Student: Which surface of the target does this binder cover?

Tutor: A mostly helical face of a carrier domain-containing protein from Alteromonadales, where nonpolar side chains lie among charged ones. Every structure and binding effect we discuss is computed, not measured.

Student: The target sequence is: MADFKEVYEEIVELILELKDFEEEDISAGMSFEELSLDSLDFIEMQVSMKKKFQVVIKPEVFESGEISTLSQMCDYVVSLQEEAVA

The starting minibinder, 94 residues long, is: KKKKKKKKIKKEIKRLLAKLLLMKRKLERLIKLAPEYERDQIEEALRAFEKVMKSPGENSEEILRKMKRLVRIFAYFIDEVLSENIDFAEEVEQ

Folding the sequences together gives this model.
């Protein structure tokens, strides 16, 4: 079961592959807008989280603005794992 | 005036478009076999493809990059649904 740090590290690694950020430029409080994420990036994040953490994130979560920052994303992934275990 | 590079990029775009259209048809047939959460993801990917098709104003290099990403995403979902439905996979591949 992955914790916040493990999820965060995986998401940061993905962002570094998709965008021109340096690792030191990325922080947990950054919004998806500040990271310049587009619809394809969100799909790749959803795919990665399913592959690596066995959690399903519906696209509407991003569209609603309910989750808009990296820390919120990580918290959500962690909570989804806890629901599946319980 | 005419650059070989621009013609090569347009040729590759045409090739990937043909590939993506075939993969789109496969996904449209497979989507009802996917669980509901995966259907939502597949529909989002299909919408992203339509958006690229309607993408006026983007240069051809950016369009090509987006098409390459879509090929990977479509292949991922096709493989996912087929691996979950082994018997149906043999029918679709014919």
């Amino acid at each position: 079961m992955a914790d916040f740090k493990e999820v965060y590290e995986e998401i940061v690694e993905l962002i570094l592959e998709l965008k021109d950020f340096e690792e030191e430029d990325i922080s947990a409080g950054m919004s998806f807008e500040e990271l310049s994420l587009d619809s394809l990036d969100f799909i790749e994040m959803q795919v990665s989280m399913k592959k690596k953490f066995q959690v399903v994130i519906k696209p509407e979560v991003f569209e609603s603005g309910e989750i808009s920052t990296l820390s919120q994303m990580c918290d959500y992934v962690v909570s989804l794992q806890e629901e599946a275990v319980a | 005036k005419k650059k070989k590079k621009k013609k090569k990029i347009k040729k590759e775009i045409k090739r990937l478009l043909a590939k993506l259209l075939l993969m789109k048809r496969k996904l449209e047939r497979l989507i009802k076999l996917a669980p509901e959460y995966e259907r939502d993801q597949i529909e989002e990917a299909l919408r992203a493809f339509e958006k690229v098709m309607k993408s006026p104003g983007e240069n051809s290099e950016e369009i090509l990059r987006k098409m390459k990403r879509l090929v990977r995403i479509f292949a991922y979902f096709i493989d996912e649904v087929l691996s979950e439905n082994i018997d149906f996979a043999e029918e679709v591949e014919q």

Each variant alters the binder, building on the best design so far. What does glutamate 44 to methionine do?

Tutor: Binder Glu44, in helix 2, rests against target Ile43 and Pro59. The replacement is predicted to strengthen binding and is kept. Methionine touches the same pair, so the benefit probably comes from taking a charge off a nonpolar patch.

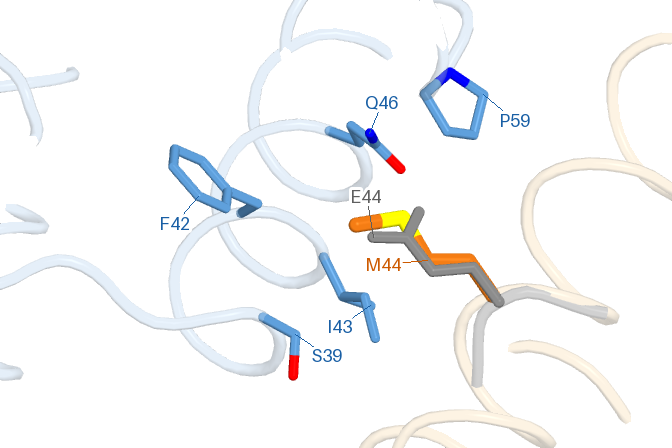
Glutamate 44 to methionine, with the old side chain gray, the new one orange, and target residues, including Ile43 and Pro59, blue. The close-ups each come from a single predicted structure, whose polar contacts are dashed; the description keeps to bonds found in a majority of the models.

Student: What about leucine 70 to methionine, isoleucine 73 to tyrosine and tyrosine 76 to tryptophan?

Tutor: These helix 3 residues meet target Leu40, the Ile43 and Glu44 pair, and Val47, respectively. The variant is far inferior by the score. It cannot be placed reliably on the target; perhaps the larger rings crowd the interface.

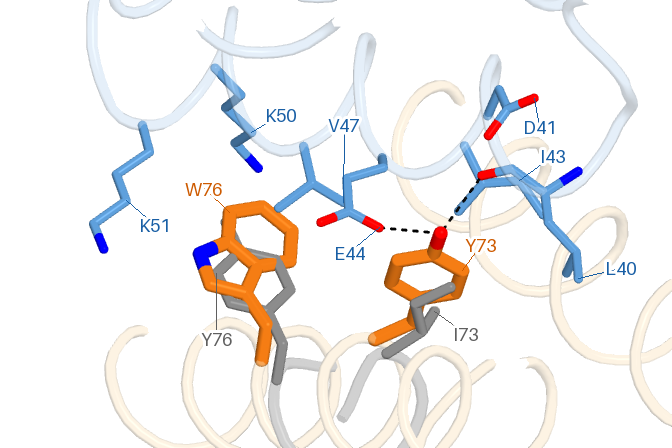
Isoleucine 73 to tyrosine and tyrosine 76 to tryptophan, with target Ile43, Glu44 and Val47.

Student: And methionine 44 to histidine with lysine 66 to valine?

Tutor: Binder Met44 touches target Ile43 and Pro59, and binder Lys66 touches target Leu40. The pair is predicted to weaken binding. The docking is uncertain, though polar histidine may suit that patch poorly.

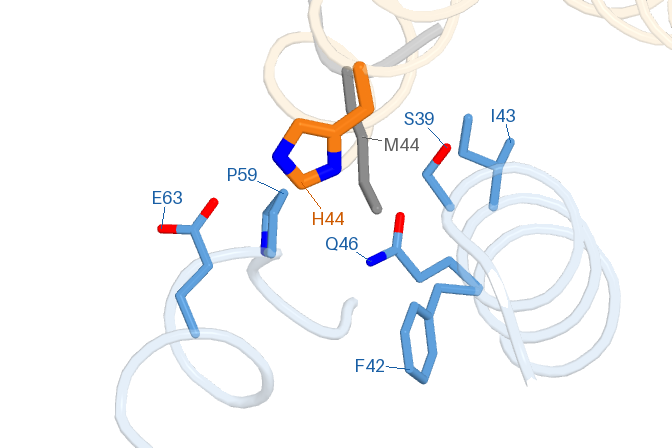
Methionine 44 to histidine, overlaid on the earlier design's pose, near target Ile43 and Pro59.

Student: How about alanine 45 to valine, lysine 51 to leucine and tyrosine 76 to leucine?

Tutor: The alanine grazes target Ile43, the lysine has no stable partner, and the tyrosine covers target Val47. This variant is inferior by the score. Binder Leu76 hardly reaches that valine, which may contribute, but salt bridges also rearrange elsewhere.

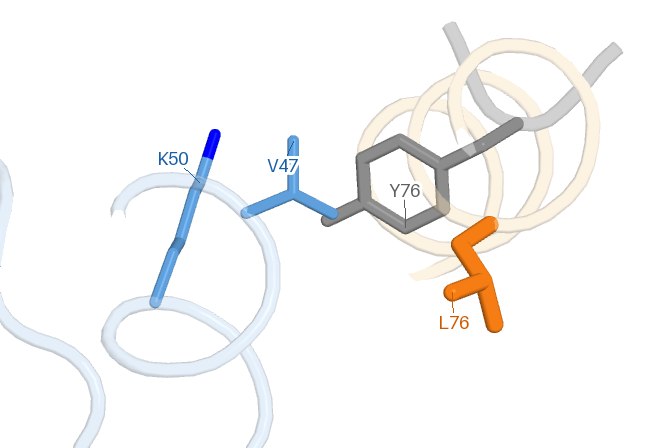
Tyrosine 76 to leucine, beside target Val47 and Lys50.

Student: What happens with aspartate 40 to phenylalanine?

Tutor: Binder Asp40, in helix 2, lies against target Pro59. The replacement is predicted to weaken binding. The ring meets the same proline, so the contacts leave this unexplained.

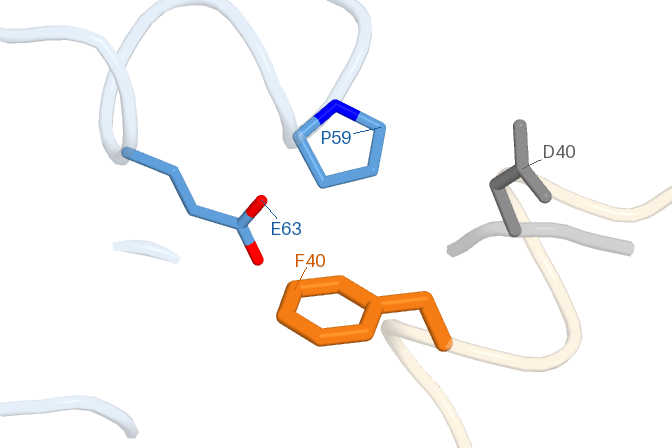
Aspartate 40 to phenylalanine, beside target Pro59 and Glu63.

Student: And glutamate 38 to serine, arginine 69 to glutamine and tyrosine 76 to lysine?

Tutor: The glutamate forms a salt bridge with target Lys50. The arginine bridges to target Asp41 and Glu44 while leaning on Leu40, and the tyrosine covers target Val47. Predicted binding weakens sharply. No dependable arrangement emerges, plausibly because charge pairing and aromatic packing are removed together.

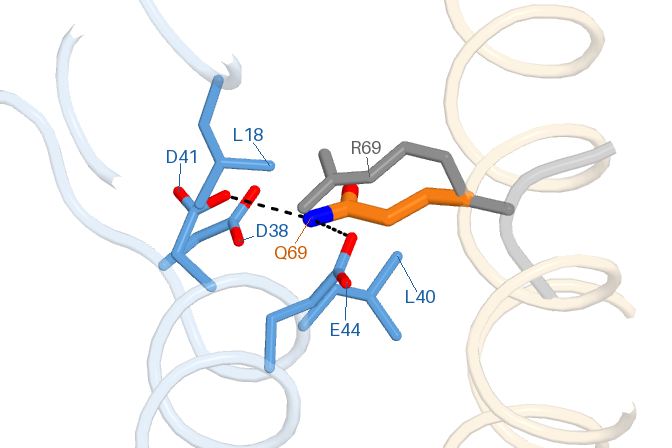
Arginine 69 to glutamine, with target Leu40, Asp41 and Glu44.

Student: What of lysine 24 to leucine, aspartate 40 to proline and alanine 48 to valine?

Tutor: The lysine, in helix 1, makes no lasting target contact, the aspartate touches target Pro59, and the alanine, in helix 2, only brushes target Ser39, Leu40 and Ile43. Superior by the score, this becomes the best design so far. Proline keeps the aspartate's contact, and valine settles against the residues alanine brushed. Filling that space probably helps, although no variant isolates it.

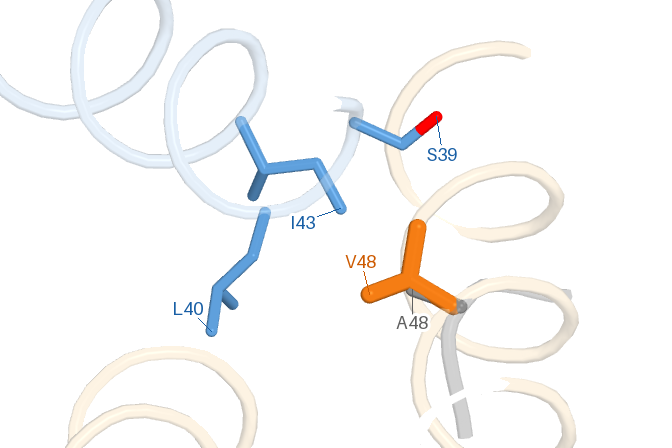
Alanine 48 to valine, with target Ser39, Leu40 and Ile43.

Student: Then valine 48 to isoleucine, lysine 51 to glutamine and tyrosine 76 to tryptophan?

Tutor: The valine sits on target Ser39, Leu40 and Ile43, the lysine skims that serine, and the tyrosine lies along target Val47, Lys50 and Lys51. This set is predicted to weaken binding greatly. Glutamine loses touch. Both enlarged residues keep their partners, but binder Phe77 leaves target Val47, suggesting that added bulk disturbs neighboring packing.

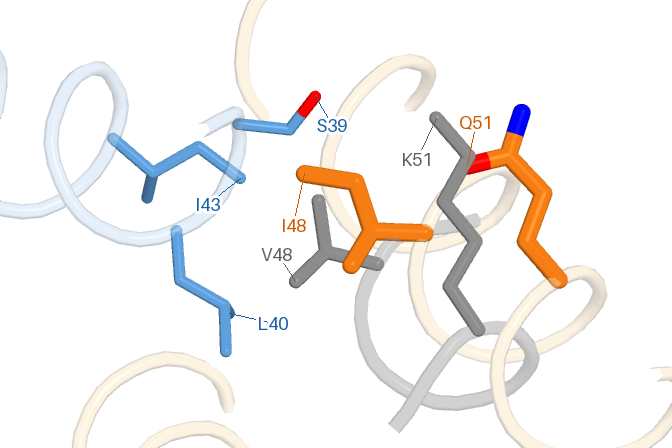
Valine 48 to isoleucine and lysine 51 to glutamine, with target Ser39, Leu40 and Ile43.

Student: Suppose valine 48 to isoleucine comes with leucine 22 to valine?

Tutor: Binder Val48 has the partners just described, while binder Leu22 has none on the target. The result is inferior by the score. Isoleucine misses target Ile43, and binder Pro40 and Met44 lose target Pro59. Even one extra carbon may shift helix 2.

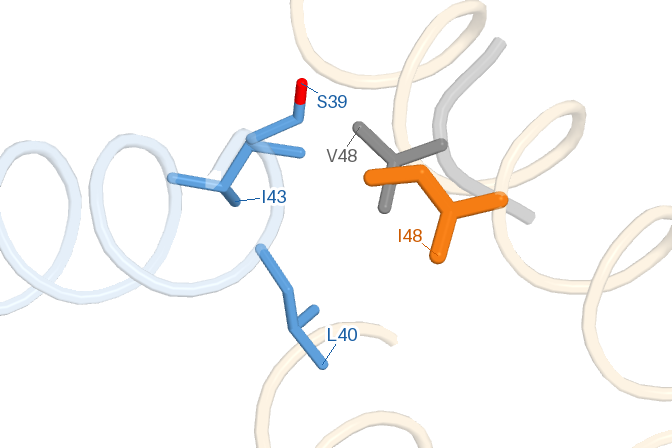
Valine 48 to isoleucine, with target Ser39, Leu40 and Ile43.

Student: What about glutamine 41 to isoleucine, arginine 65 to histidine and arginine 69 to phenylalanine?

Tutor: Binder Gln41 hydrogen-bonds to the backbone of target Ile57 and touches Pro59. Binder Arg65 grazes target Leu18, and binder Arg69 pairs with target Asp41 and Glu44. The variant is far inferior by the score. Its placement is unreliable, perhaps because nonpolar side chains can supply neither the hydrogen bond nor the salt bridges.

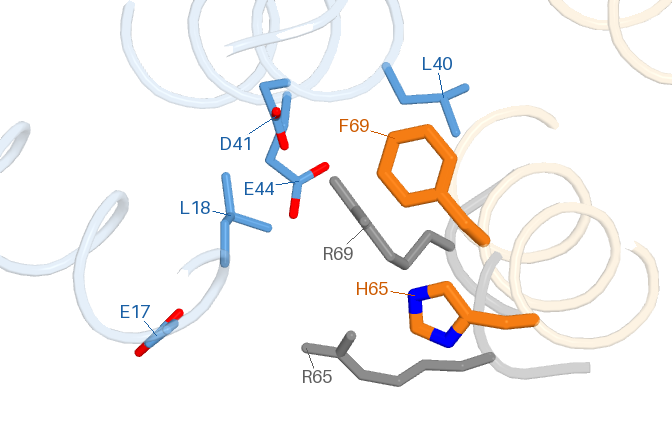
Arginine 69 to phenylalanine and arginine 65 to histidine, with target Leu18, Asp41 and Glu44.

Student: And alanine 45 to leucine, lysine 68 to glutamine and isoleucine 73 to leucine?

Tutor: The alanine just reaches target Ile43, the lysine lacks a regular partner, and the isoleucine meets target Ile43 and Glu44. Together the replacements are predicted to strengthen binding, and all carry forward. Binder Leu45 now presses on target Ile43, and binder Leu73 adds target Val47. Fuller coverage of this nonpolar ridge is the likely reason.

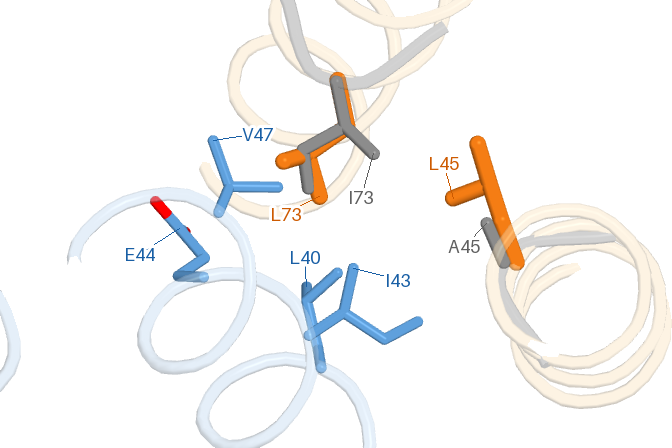
Isoleucine 73 to leucine and alanine 45 to leucine, with target Ile43, Glu44 and Val47.

Student: How do leucine 20 to valine, glutamate 62 to arginine and leucine 82 to serine fare?

Tutor: None of the original residues consistently touches the target. The variant is inferior by the score. The new ones make no steady contact either, so the interface offers no explanation.

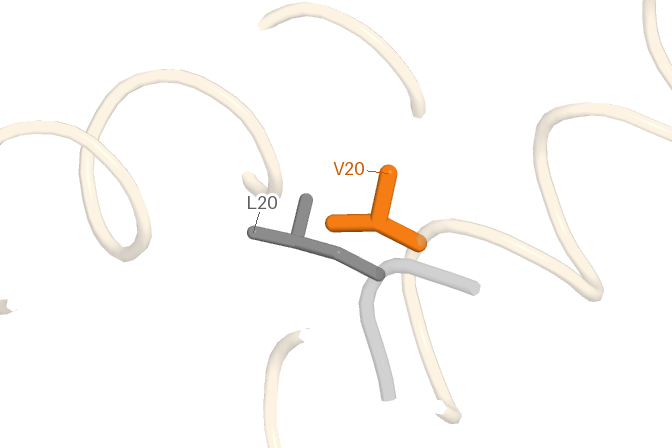
Leucine 20 to valine, with no target residue near enough to draw.

Student: What about arginine 69 to lysine with leucine 73 to methionine?

Tutor: The arginine bridges target Asp41 and Glu44, and the leucine spans target Ile43, Glu44 and Val47. The pair is predicted to weaken binding substantially. Lysine gains target Leu18 but bridges only to Asp41, and methionine loses target Val47. Arginine's broad charged tip may serve two acids better than lysine's can.

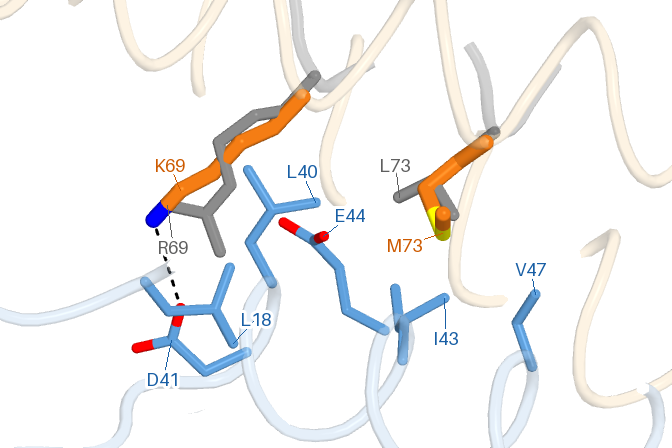
Arginine 69 to lysine and leucine 73 to methionine, with target Asp41, Glu44 and Val47.

Student: And lysine 3 to leucine, isoleucine 42 to valine and arginine 69 to glutamine?

Tutor: Only the arginine engages the target, at Leu40 and those two acids. By the score, this is far inferior. Glutamine hydrogen-bonds to target Glu44, but both salt bridges vanish and helix 2 loses some packing. The missing charge is a likely contributor.

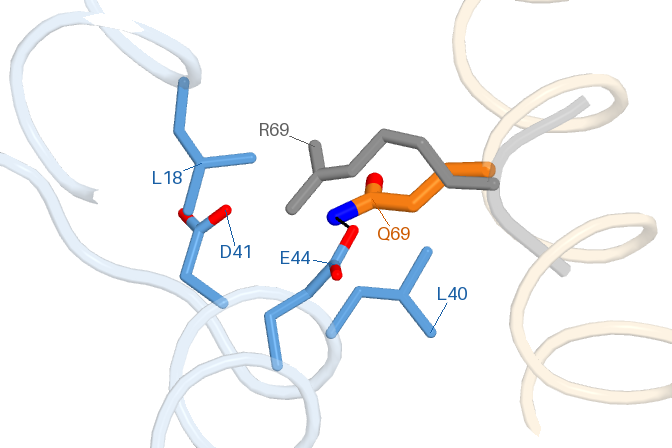
Arginine 69 to glutamine, near target Leu40, Asp41 and Glu44.

Student: What follows from glutamine 41 to tyrosine, lysine 66 to methionine and arginine 69 to glutamate?

Tutor: The glutamine contacts target Ile57 and Pro59, the lysine brushes target Leu40, and the arginine pairs with the acids. Binding is predicted to weaken. Tyrosine keeps the backbone hydrogen bond and adds target Ile43, Gln46 and Phe62, but binder Glu69 sits near target Asp41 and Glu44. Repulsion may outweigh the added packing.

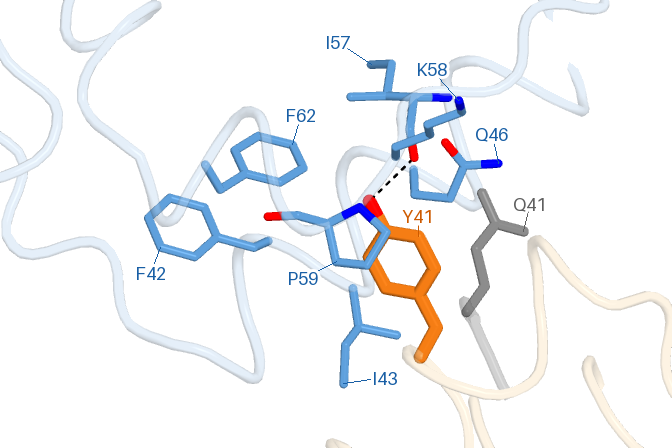
Glutamine 41 to tyrosine, with target Ile43, Gln46, Ile57, Pro59 and Phe62.

Student: How about glutamate 38 to leucine with glutamate 84 to phenylalanine?

Tutor: Binder Glu38 forms a salt bridge with target Lys50, while binder Glu84 has no steady partner. The variant is superior by the score and is kept. Neither new residue holds a target contact. Elsewhere, binder Phe77 gains target Ile43, binder Leu73 loses target Val47, and binder Glu80 loses target Lys50. These mixed shifts do not clearly explain the gain.

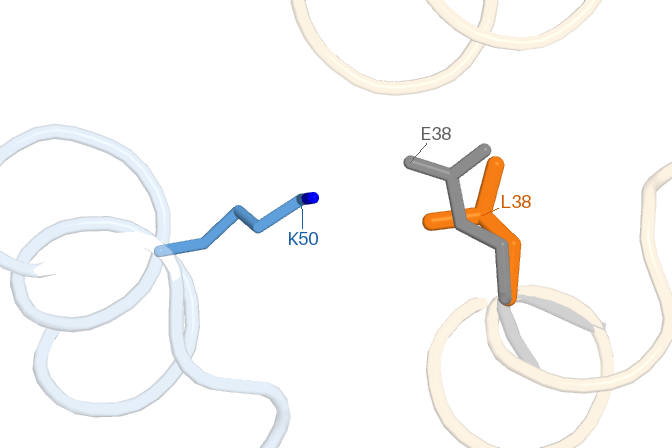
Glutamate 38 to leucine, near target Lys50.

Student: And methionine 44 to leucine, valine 48 to phenylalanine and lysine 66 to valine?

Tutor: The methionine now nestles among target Ser39, Phe42, Ile43 and Pro59. The valine meets target Ser39, Leu40 and Ile43, and the lysine skims that leucine. This combination is predicted to weaken binding greatly. Binder Leu44 retains only target Ile43, and binder Phe48 only target Leu40. The ring may be too large, pushing helix 2 away.

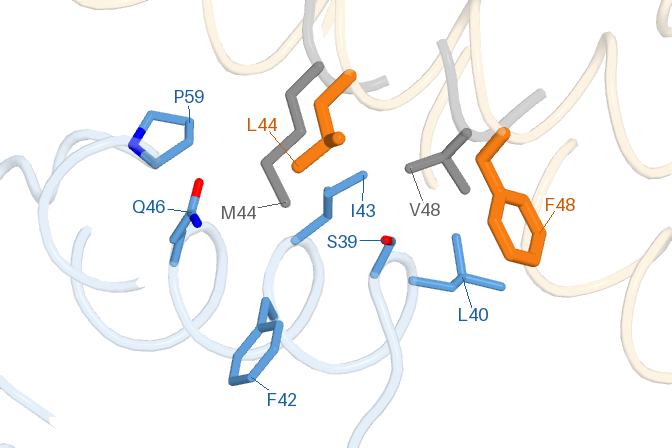
Methionine 44 to leucine and valine 48 to phenylalanine, with target Leu40, Ile43 and Pro59.

Student: What about methionine 44 to alanine, aspartate 79 to arginine and glutamate 93 to asparagine?

Tutor: Only the methionine contacts the target, in that same patch. Predicted binding is about unchanged, and the variant is not adopted. Alanine keeps just target Pro59. Unless the other replacements compensate, shedding the original charge here may matter more than methionine's size.

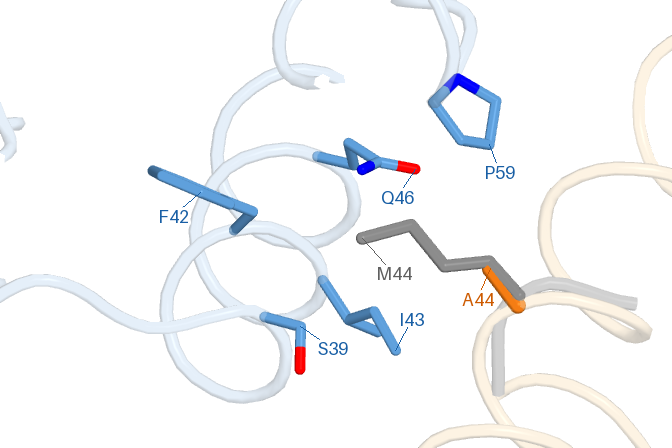
Methionine 44 to alanine, with target Ser39, Phe42, Ile43 and Pro59.

Student: Which design is best overall?

Tutor: The one that adds binder Leu38 and Phe84 to the retained Leu24, Pro40, Met44, Leu45, Val48, Gln68 and Leu73. It is far superior to the start by the score, and its interface is predicted with confidence.

Its sequence is: KKKKKKKKIKKEIKRLLAKLLLMLRKLERLIKLAPEYLRPQIEMLLRVFEKVMKSPGENSEEILRKMQRLVRLFAYFIDEVLSFNIDFAEEVEQ

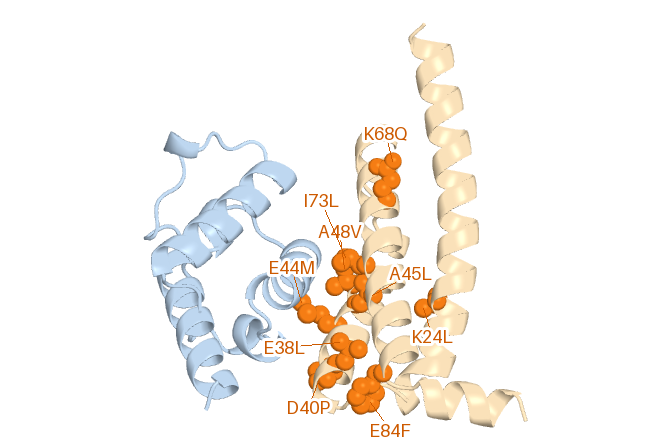
The whole final complex, with the target pale blue, the binder pale orange, and side chains that differ from the start as orange spheres.

Student: So what does this target want from a binder?

Tutor: The predictions favor closely fitted nonpolar packing over target Leu40, Ile43, Val47 and Pro59. Binder helix 2 supplies Pro40, Met44, Leu45 and Val48, and helix 3 supplies Leu70, Leu73, Tyr76 and Phe77. Binder position 44 seems to want a nonpolar side chain, though not necessarily a large one, and position 48 a compact one. At the edges, the predictions favor binder Arg69 against target Asp41 and Glu44, and probably a hydrogen bond from binder position 41 to the backbone of target Ile57.

They argue against replacing binder Arg69, even with lysine, against anything larger than valine at binder position 48, and against phenylalanine at binder position 40 or giving up binder Tyr76. Most replacements come in groups, so these preferences are largely inferences.